# Mutating a nanobody against interleukin-36 beta

The target was isoform 2 of mammalian interleukin-36 beta, an inflammatory cytokine of the interleukin-1 family.

Target sequence: MNPQREAAPKSYAIRDSRQMVWVLSGNSLIAAPLSRSIKPVTLHLIACRDTEFSDKEKGNMVYLGIKGKDLCLFCAEIQGKPTLQLKEKNIMDLYVEKKAQKPFLFFHNKEGSTSVFQSVSYPGWFIATSTTSGQPIFLTKERGITNNTNFYLDSVE

Starting nanobody (VHH): EVQLVESGGGLVQAGGSLRLSCAASGFTLSRATSTWYRQAPGKEREWVAAISKEDGTAYADSVKGRFTISRDNSKNTVYLQMNSLKPEDTAVYYCNVRQDGFNGGRPSYWGQGTQVTVSS

Computed backbone of the complex, before any changes:
């Protein structure tokens, strides 16, 4: 097998350690319990081919998007604070570019059977869910019990 | 008015070659990502190949090594050279262009498609 032949994003169901799923609500991703009335997003993930910002200790660089939408996860400061945002962008257009598009990049690392996503633009800031249901998914420097930064990704078709 | 016109499709035997063209008017291809998609009957539309405004290229695994995307900015045209064609390449091929940096929306334009039929 040739693992370098990734021309389509991987699709995943995503949930945190408390079984909260990601839900698109307006222009935001929120974490919510799965129920029959909830439509969880399917996460798209594709590797970045440009190695300019690589860091082997932090994991592989990836772009993250929402299946069925032209929306990608994006990191930029709002009022001086690194903030997770959704940007209108086709994930394959990011993949096709020669140069890495740094605000769209995350280091993808494994911790046991879970995945962890750290902003490439803002080292030390991780995608997290709150223990409070219905809150926006966010970036945090404080990994701990109250900030869930570990996610289960289950492959889907 | 933006128009994308695909051409170059047709009937070809397995192992043969075709060159598809997507000529653009009302839109400058050098400022956009141009993408070829294909759709076989009863199947979902499939991403095939793309070329970015800075000439980055990528290909679906199923066509890598056989298809080559290129763009001629002087003719405002993007091409898909298809070699070593297989019956599973049979589909309507569509050109799509997307422009970055547009607040409040993402302009995206599609051509009408061109049929490629590969016989065994």

Residues are numbered sequentially along each chain, without an antibody numbering scheme. Nothing was measured in a lab: all structures and outcomes were computational predictions.

The site centred on a short target helix carrying Met92, Asp93, Tyr95 and Val96. Around it lay the strand residue Glu88 and loop residues including Ala7, Arg49, Asp70, Lys89, Asn90, Glu97 and Lys98, giving a hydrophobic patch a highly charged border.

In the starting nanobody, CDR1 Thr33 rested on target Asp93, and framework Trp47 on target Ala7, Met92 and Val96. In CDR2, Ala50 and Ala58 lay against the helix, Thr57 made a backbone hydrogen bond to target Arg49, and Ser52 hydrogen-bonded to target Glu97. In CDR3, Arg98 and Asp100 formed salt bridges with target Asp93 and Lys89 respectively, while Gly105 made a backbone hydrogen bond to target Glu88.

Each mutant was built on and compared with the current lead, initially this starting design.

## T33L/I51L/G56Q

Combining T33L in CDR1 with I51L and G56Q in CDR2 gave a large predicted loss. Binder Thr33 had packed against target Asp93, while Ile51 and Gly56 had only grazed the target around Val96. The mutant could not be placed reliably, so its contacts were unknown. A bulkier, nonpolar leucine may have suited the aspartate poorly, but no single mutation could be blamed.

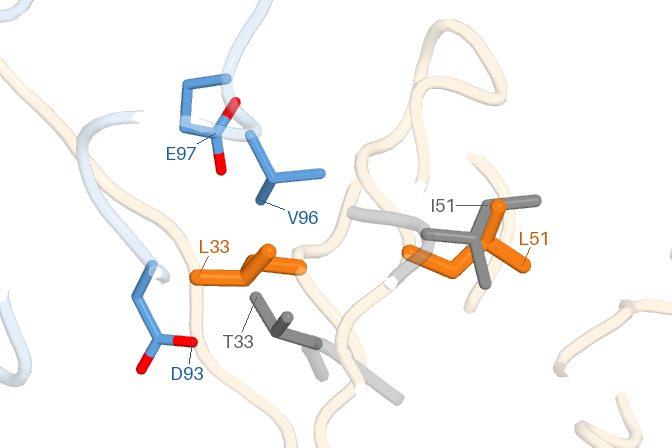
T33L and I51L near target Asp93, Val96 and Glu97, with old side chains in gray, new ones in orange and target residues in blue. Throughout, dashed lines are the polar contacts of just the one model drawn; a bond that most other predictions lack is treated as absent in the text.

## D100Y

The CDR3 mutation D100Y left predicted affinity about level. Binder Asp100 had paired with target Lys89 but also sat near the like-charged target Glu97. Tyrosine instead lay against target Glu88 and Lys89 and hydrogen-bonded to Asp93 and the Asn90 backbone. These contacts plausibly made up for the missing salt bridge, and the current lead was kept.

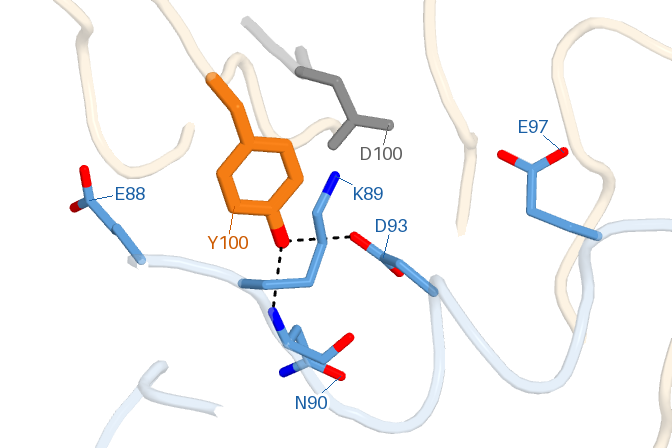
D100Y beside target Glu88, Lys89, Asn90, Asp93 and Glu97.

## E54R/G56N/R106F

With E54R and G56N in CDR2 and R106F in CDR3, the mutant ranked about the same and was set aside. Binder Arg54 turned a like-charge pairing with target Glu97 into a salt bridge. Binder Asn56 packed along target Val96, Glu97 and Lys98, hydrogen-bonding to Glu97. However, binder Ser52 stopped packing against that glutamate, and Phe106 lost the arginine's faint contact with target Glu88. The changes may have cancelled out, or each may have mattered little.

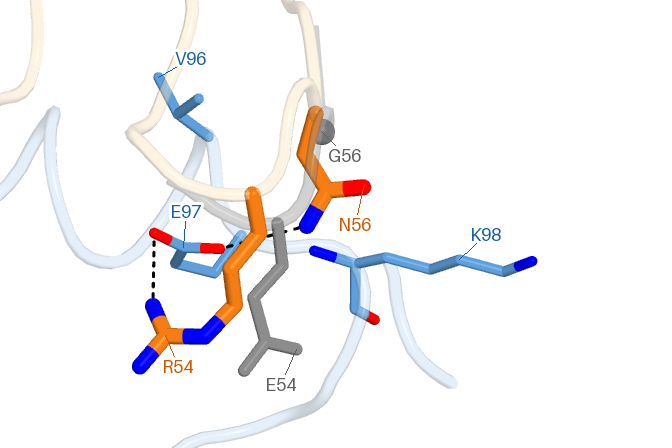
G56N and E54R with target Val96, Glu97 and Lys98.

## T35M

Predicted affinity fell sharply with T35M in CDR1. Binder Thr35 had only brushed target Asp93, and no dependable binding pose emerged for the mutant. So faint a contact did not explain the loss, although the longer methionine may have lacked room.

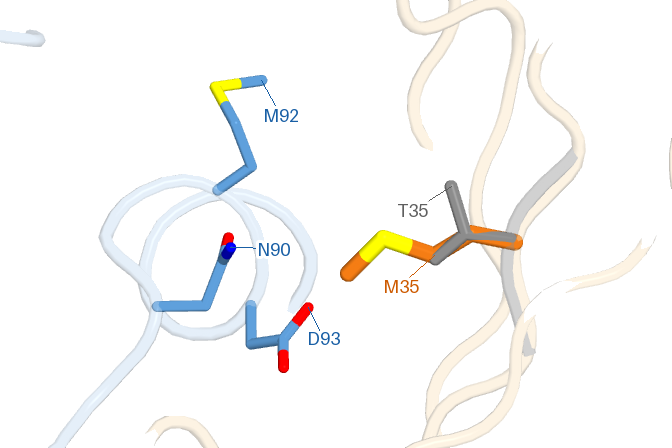
T35M laid onto the earlier design's pose, near target Asn90, Met92 and Asp93.

## G56D

G56D in CDR2 produced a predicted gain. Binder Gly56 had made only glancing contact with target Val96 and Lys98. Aspartate packed against target Glu97 and Lys98 and hydrogen-bonded to the Lys98 backbone. This apparently outweighed both the nearby negative charge of Glu97 and the loss of binder Ser52's hydrogen bond and packing there.

Asparagine had also added packing at this position without a gain, so the backbone bond may have been the difference, though accompanying mutations blurred that comparison. The G56D mutant became the current lead.

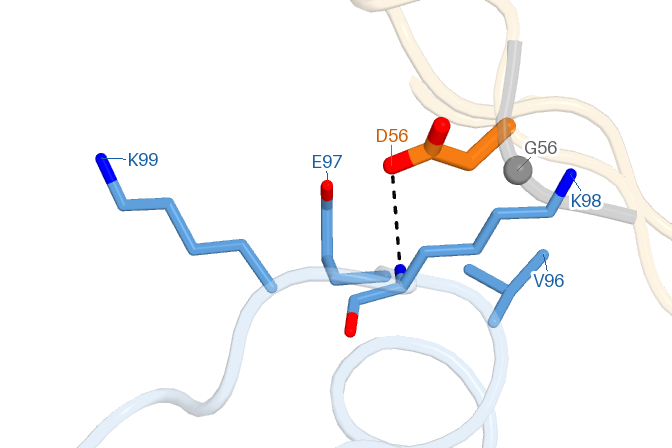
G56D alongside target Val96, Glu97, Lys98 and Lys99.

## A50S/E54K/R98H

A50S and E54K in CDR2, together with R98H in CDR3, were predicted to diminish binding greatly. Binder Ser50 still rested on target Val96, and binder Lys54 packed against target Glu97. Binder His98 stayed against target Asn90 but offered Asp93 a hydrogen bond in place of a salt bridge.

Elsewhere, binder Trp47 picked up contact with target Ala7, and binder Gly105 lost its bond to target Glu88. The salt bridge was a plausible cause of the loss, but this mutant did not isolate it.

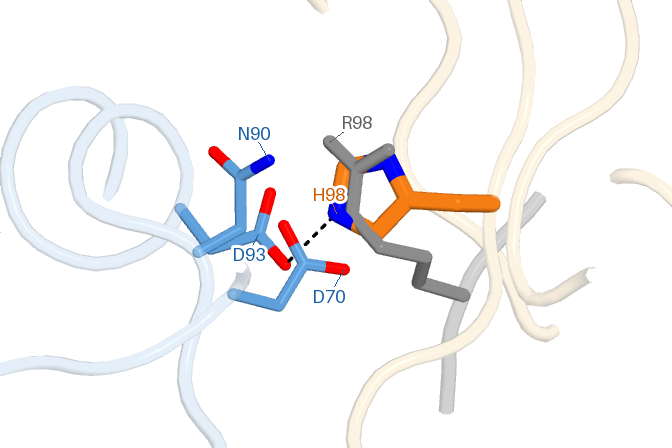
R98H with target Asp70, Asn90 and Asp93.

## E54S/F102G/G104R

The ranking hardly moved when E54S in CDR2 was joined by F102G and G104R in CDR3. Binder Ser54 and Ser52 both gained hydrogen bonds to target Glu97. Removing the binder's Phe102 ring ended its packing against target Phe74, while Arg104, like the glycine before it, only skimmed target Glu88. The aromatic contact seemed dispensable in this combination, and none of the mutations was kept.

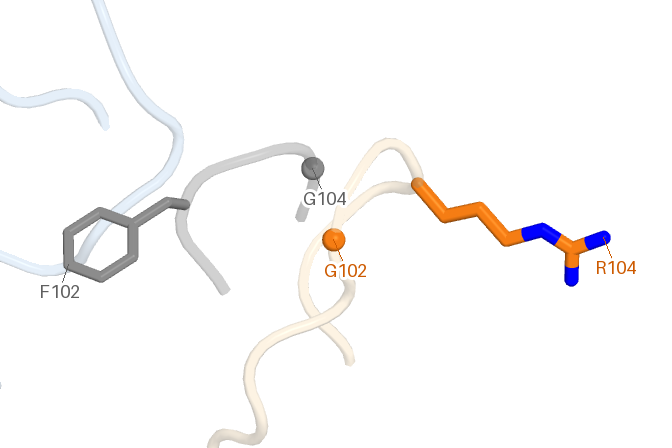
F102G and G104R, with the old binder laid onto the new pose and no target residue close enough to draw.

## D100Y on the G56D background

Added to the current lead, D100Y again brought neither a predicted gain nor a loss. Here binder Asp100 had bridged to target Lys89 while lying near two target acids, Asp93 and Glu97. Tyrosine once more packed against target Glu88 and Lys89 and bonded to Asp93 and the Asn90 backbone. The exchange appeared even, and the current lead retained its aspartate.

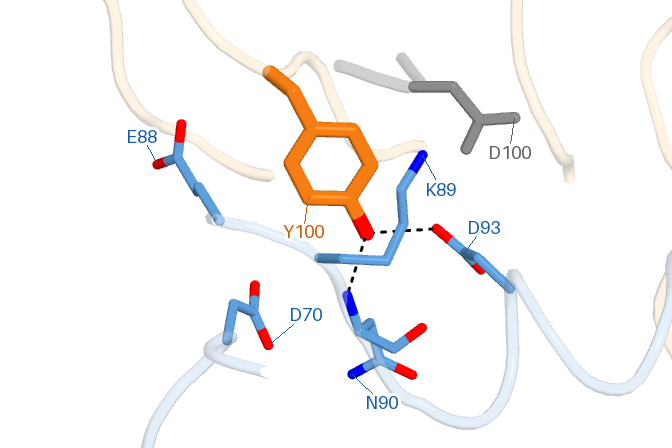
D100Y, with the old binder laid onto the new pose, near target Asp70, Glu88, Lys89, Asn90 and Asp93.

## S52A/T57G/G105D

The mutant carrying S52A and T57G in CDR2 and G105D in CDR3 ranked far worse. Binder Ser52 had been a marginal contact, but Thr57 and Gly105 had made backbone hydrogen bonds to target Arg49 and Glu88 respectively. No trustworthy complex was predicted.

Backbone bonds depend on loop shape, so a new glycine may have loosened CDR2, or losing one may have strained CDR3. Binder Asp105 could also have repelled target Glu88.

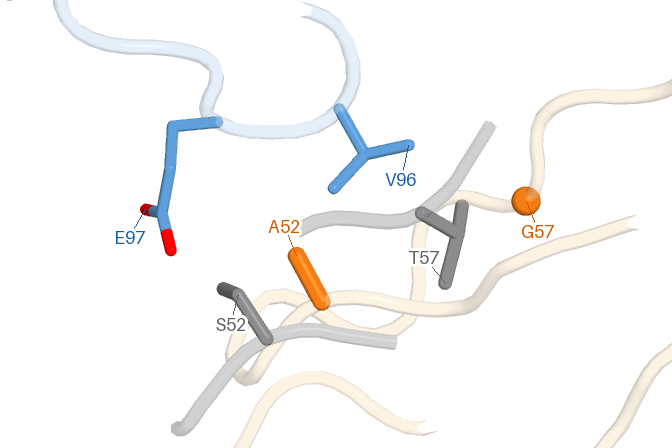
T57G and S52A with target Val96 and Glu97.

## R98S

On its own, R98S in CDR3 caused a large predicted loss. Binder Arg98 had lain against target Asn90 and formed a salt bridge with Asp93, whereas serine managed only a hydrogen bond to Asp93. Binder Gly105 also lost its bond to target Glu88, and added contact between binder Trp47 and target Ala7 did not compensate. Arginine's reach, its charge or both appeared important.

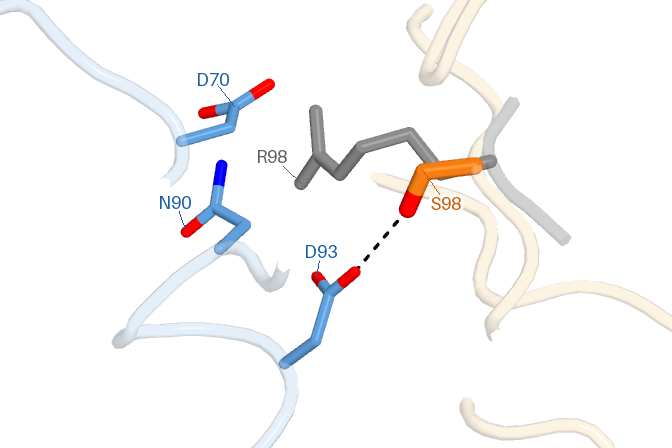
R98S near target Asp70, Asn90 and Asp93.

## A58M/Y59M/G105Y

With A58M and Y59M in CDR2 and G105Y in CDR3, predicted affinity fell steeply. Binder Ala58 had sat against target Tyr95 and Val96, binder Tyr59 had grazed target Ala7, and binder Gly105 had bonded to target Glu88. The mutant's placement was too uncertain to interpret. Enlarging two small interface residues may have caused crowding, but their effects could not be separated.

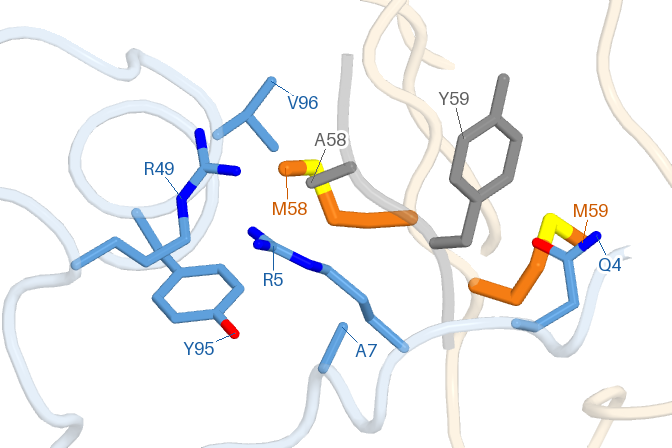
A58M and Y59M among target Gln4, Arg5, Ala7, Arg49, Tyr95 and Val96.

## D100L

D100L in CDR3 was predicted to diminish binding severely. Leucine gave up the salbridge-forming carboxylate and made only slight contact with target Lys89 and Asp93. Removing a negative charge near the target's acids was evidently not enough. Since tyrosine had been tolerated, this position seemed to need either the salt bridge to Lys89 or hydrogen bonds and packing to replace it.

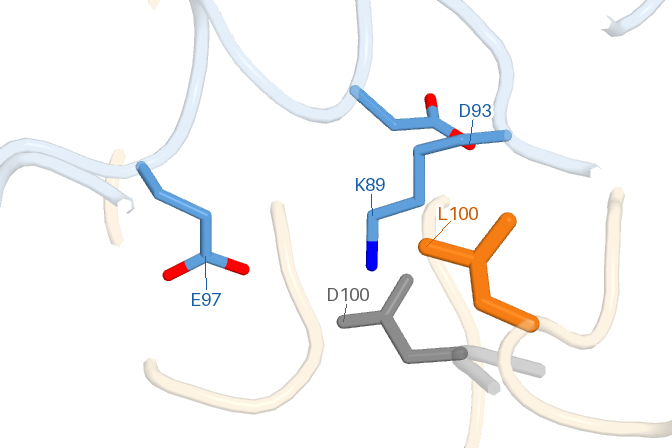
D100L beside target Lys89, Asp93 and Glu97.

## S34N

S34N in CDR1 ranked level with the current lead and was not adopted. Neither serine nor asparagine made consistent contact with the target, which fitted the outcome. Binder Asp100 no longer lay close to target Asp93, without apparent benefit.

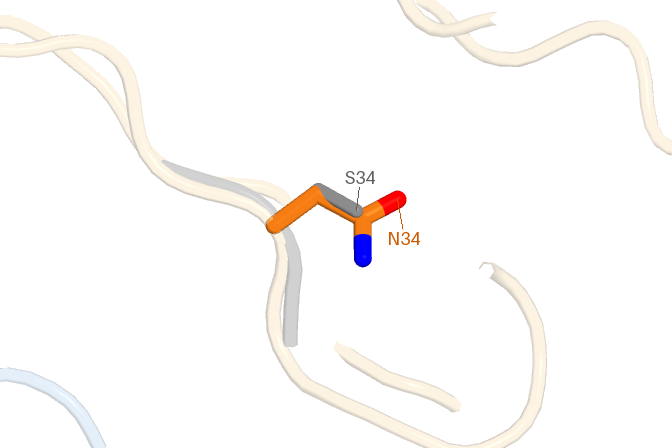
S34N, with no target residue near enough to be drawn.

## R98H

Alone, the CDR3 mutation R98H ranked far worse. Histidine packed against and hydrogen-bonded to both target Asn90 and Asp93, and binder Trp47 gained contact with target Ala7, but the salt bridge was gone. Histidine is mostly uncharged at neutral pH. Together with R98S, this suggested that neutral hydrogen bonds could not replace arginine's charge pairing. R98H could also have accounted for the A50S/E54K/R98H result.

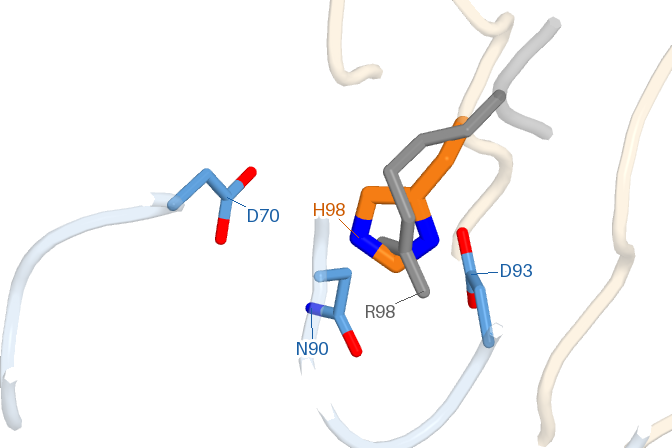
R98H facing target Asp70, Asn90 and Asp93.

## E54S

Predicted affinity was essentially unchanged by E54S in CDR2. Binder Glu54 had scarcely reached target Glu97, whereas in the mutant both Ser54 and Ser52 hydrogen-bonded to it. Such bonds may do little more than replace bonds to water, and the mutation was not retained.

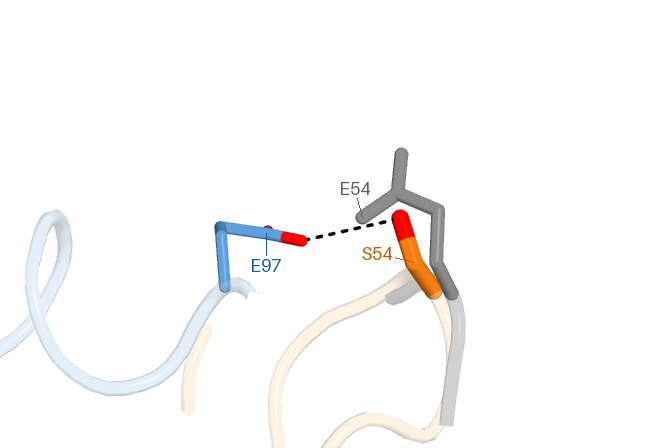
E54S next to target Glu97.

## D100Y/R106M/S108Q

Together, the CDR3 mutations D100Y, R106M and S108Q were predicted to boost binding. Binder Tyr100 traded the salt bridge for packing against target Lys89 and Asp93, plus hydrogen bonds to Asp93 and the Asn90 backbone. Binder Arg106 and Ser108 had lacked stable contacts, but Met106 now lay against target Asp70 and Glu88, and Gln108 hydrogen-bonded to that same Asp70. Binder Gly105 lost its backbone bond to target Glu88.

Because D100Y alone had been neutral, the gain probably involved one or both of the other mutations, perhaps in cooperation with tyrosine. This mutant became the current lead.

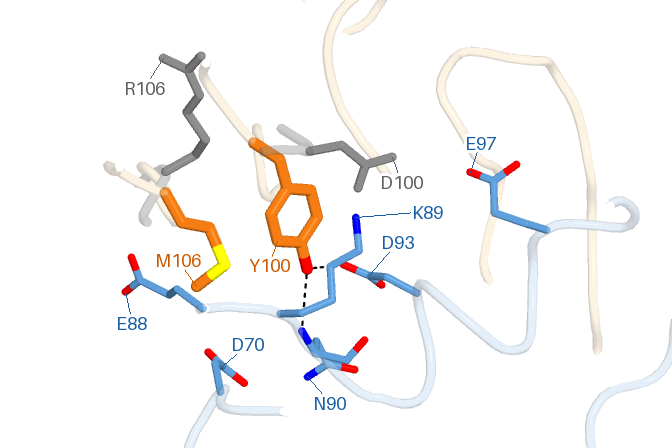
D100Y and R106M with target Asp70, Glu88, Lys89, Asn90, Asp93 and Glu97.

## G56D/D100Y/R106M/S108Q

The best design overall carried G56D/D100Y/R106M/S108Q. It ranked far better than the starting nanobody, and its interface was predicted with confidence.

Final sequence: EVQLVESGGGLVQAGGSLRLSCAASGFTLSRATSTWYRQAPGKEREWVAAISKEDDTAYADSVKGRFTISRDNSKNTVYLQMNSLKPEDTAVYYCNVRQYGFNGGMPQYWGQGTQVTVSS

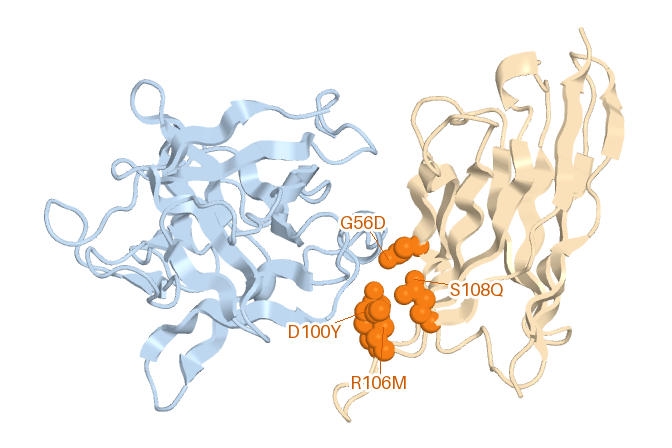
The whole final complex, with the target in pale blue, the binder in pale orange and side chains that differ from the start as orange spheres.

## What the predictions favored

The clearest preference was for arginine at binder position 98, paired with target Asp93. Binder Thr33, Trp47, Ala50 and Ala58 covered the target helix, and Thr57 held a backbone bond to target Arg49, although none of these five was tested alone.

Around that core, the predictions favored aspartate at binder position 56, reaching the backbone of target Lys98. Binder position 100 suited a side chain capable of polar bonds, either aspartate or tyrosine. Alongside tyrosine, a flexible methionine at 106 and a hydrogen-bonding glutamine at 108 were favored as a set, extending the interface to target Asp70. Extra bonds from binder position 54 to target Glu97 brought no evident advantage.

The binder changes to avoid were serine or histidine at 98, leucine at 100 and methionine at 35. With less certainty, because they came only in combinations, the predictions also argued against enlarging Thr33 or Ala58 and against replacing Thr57 or Gly105.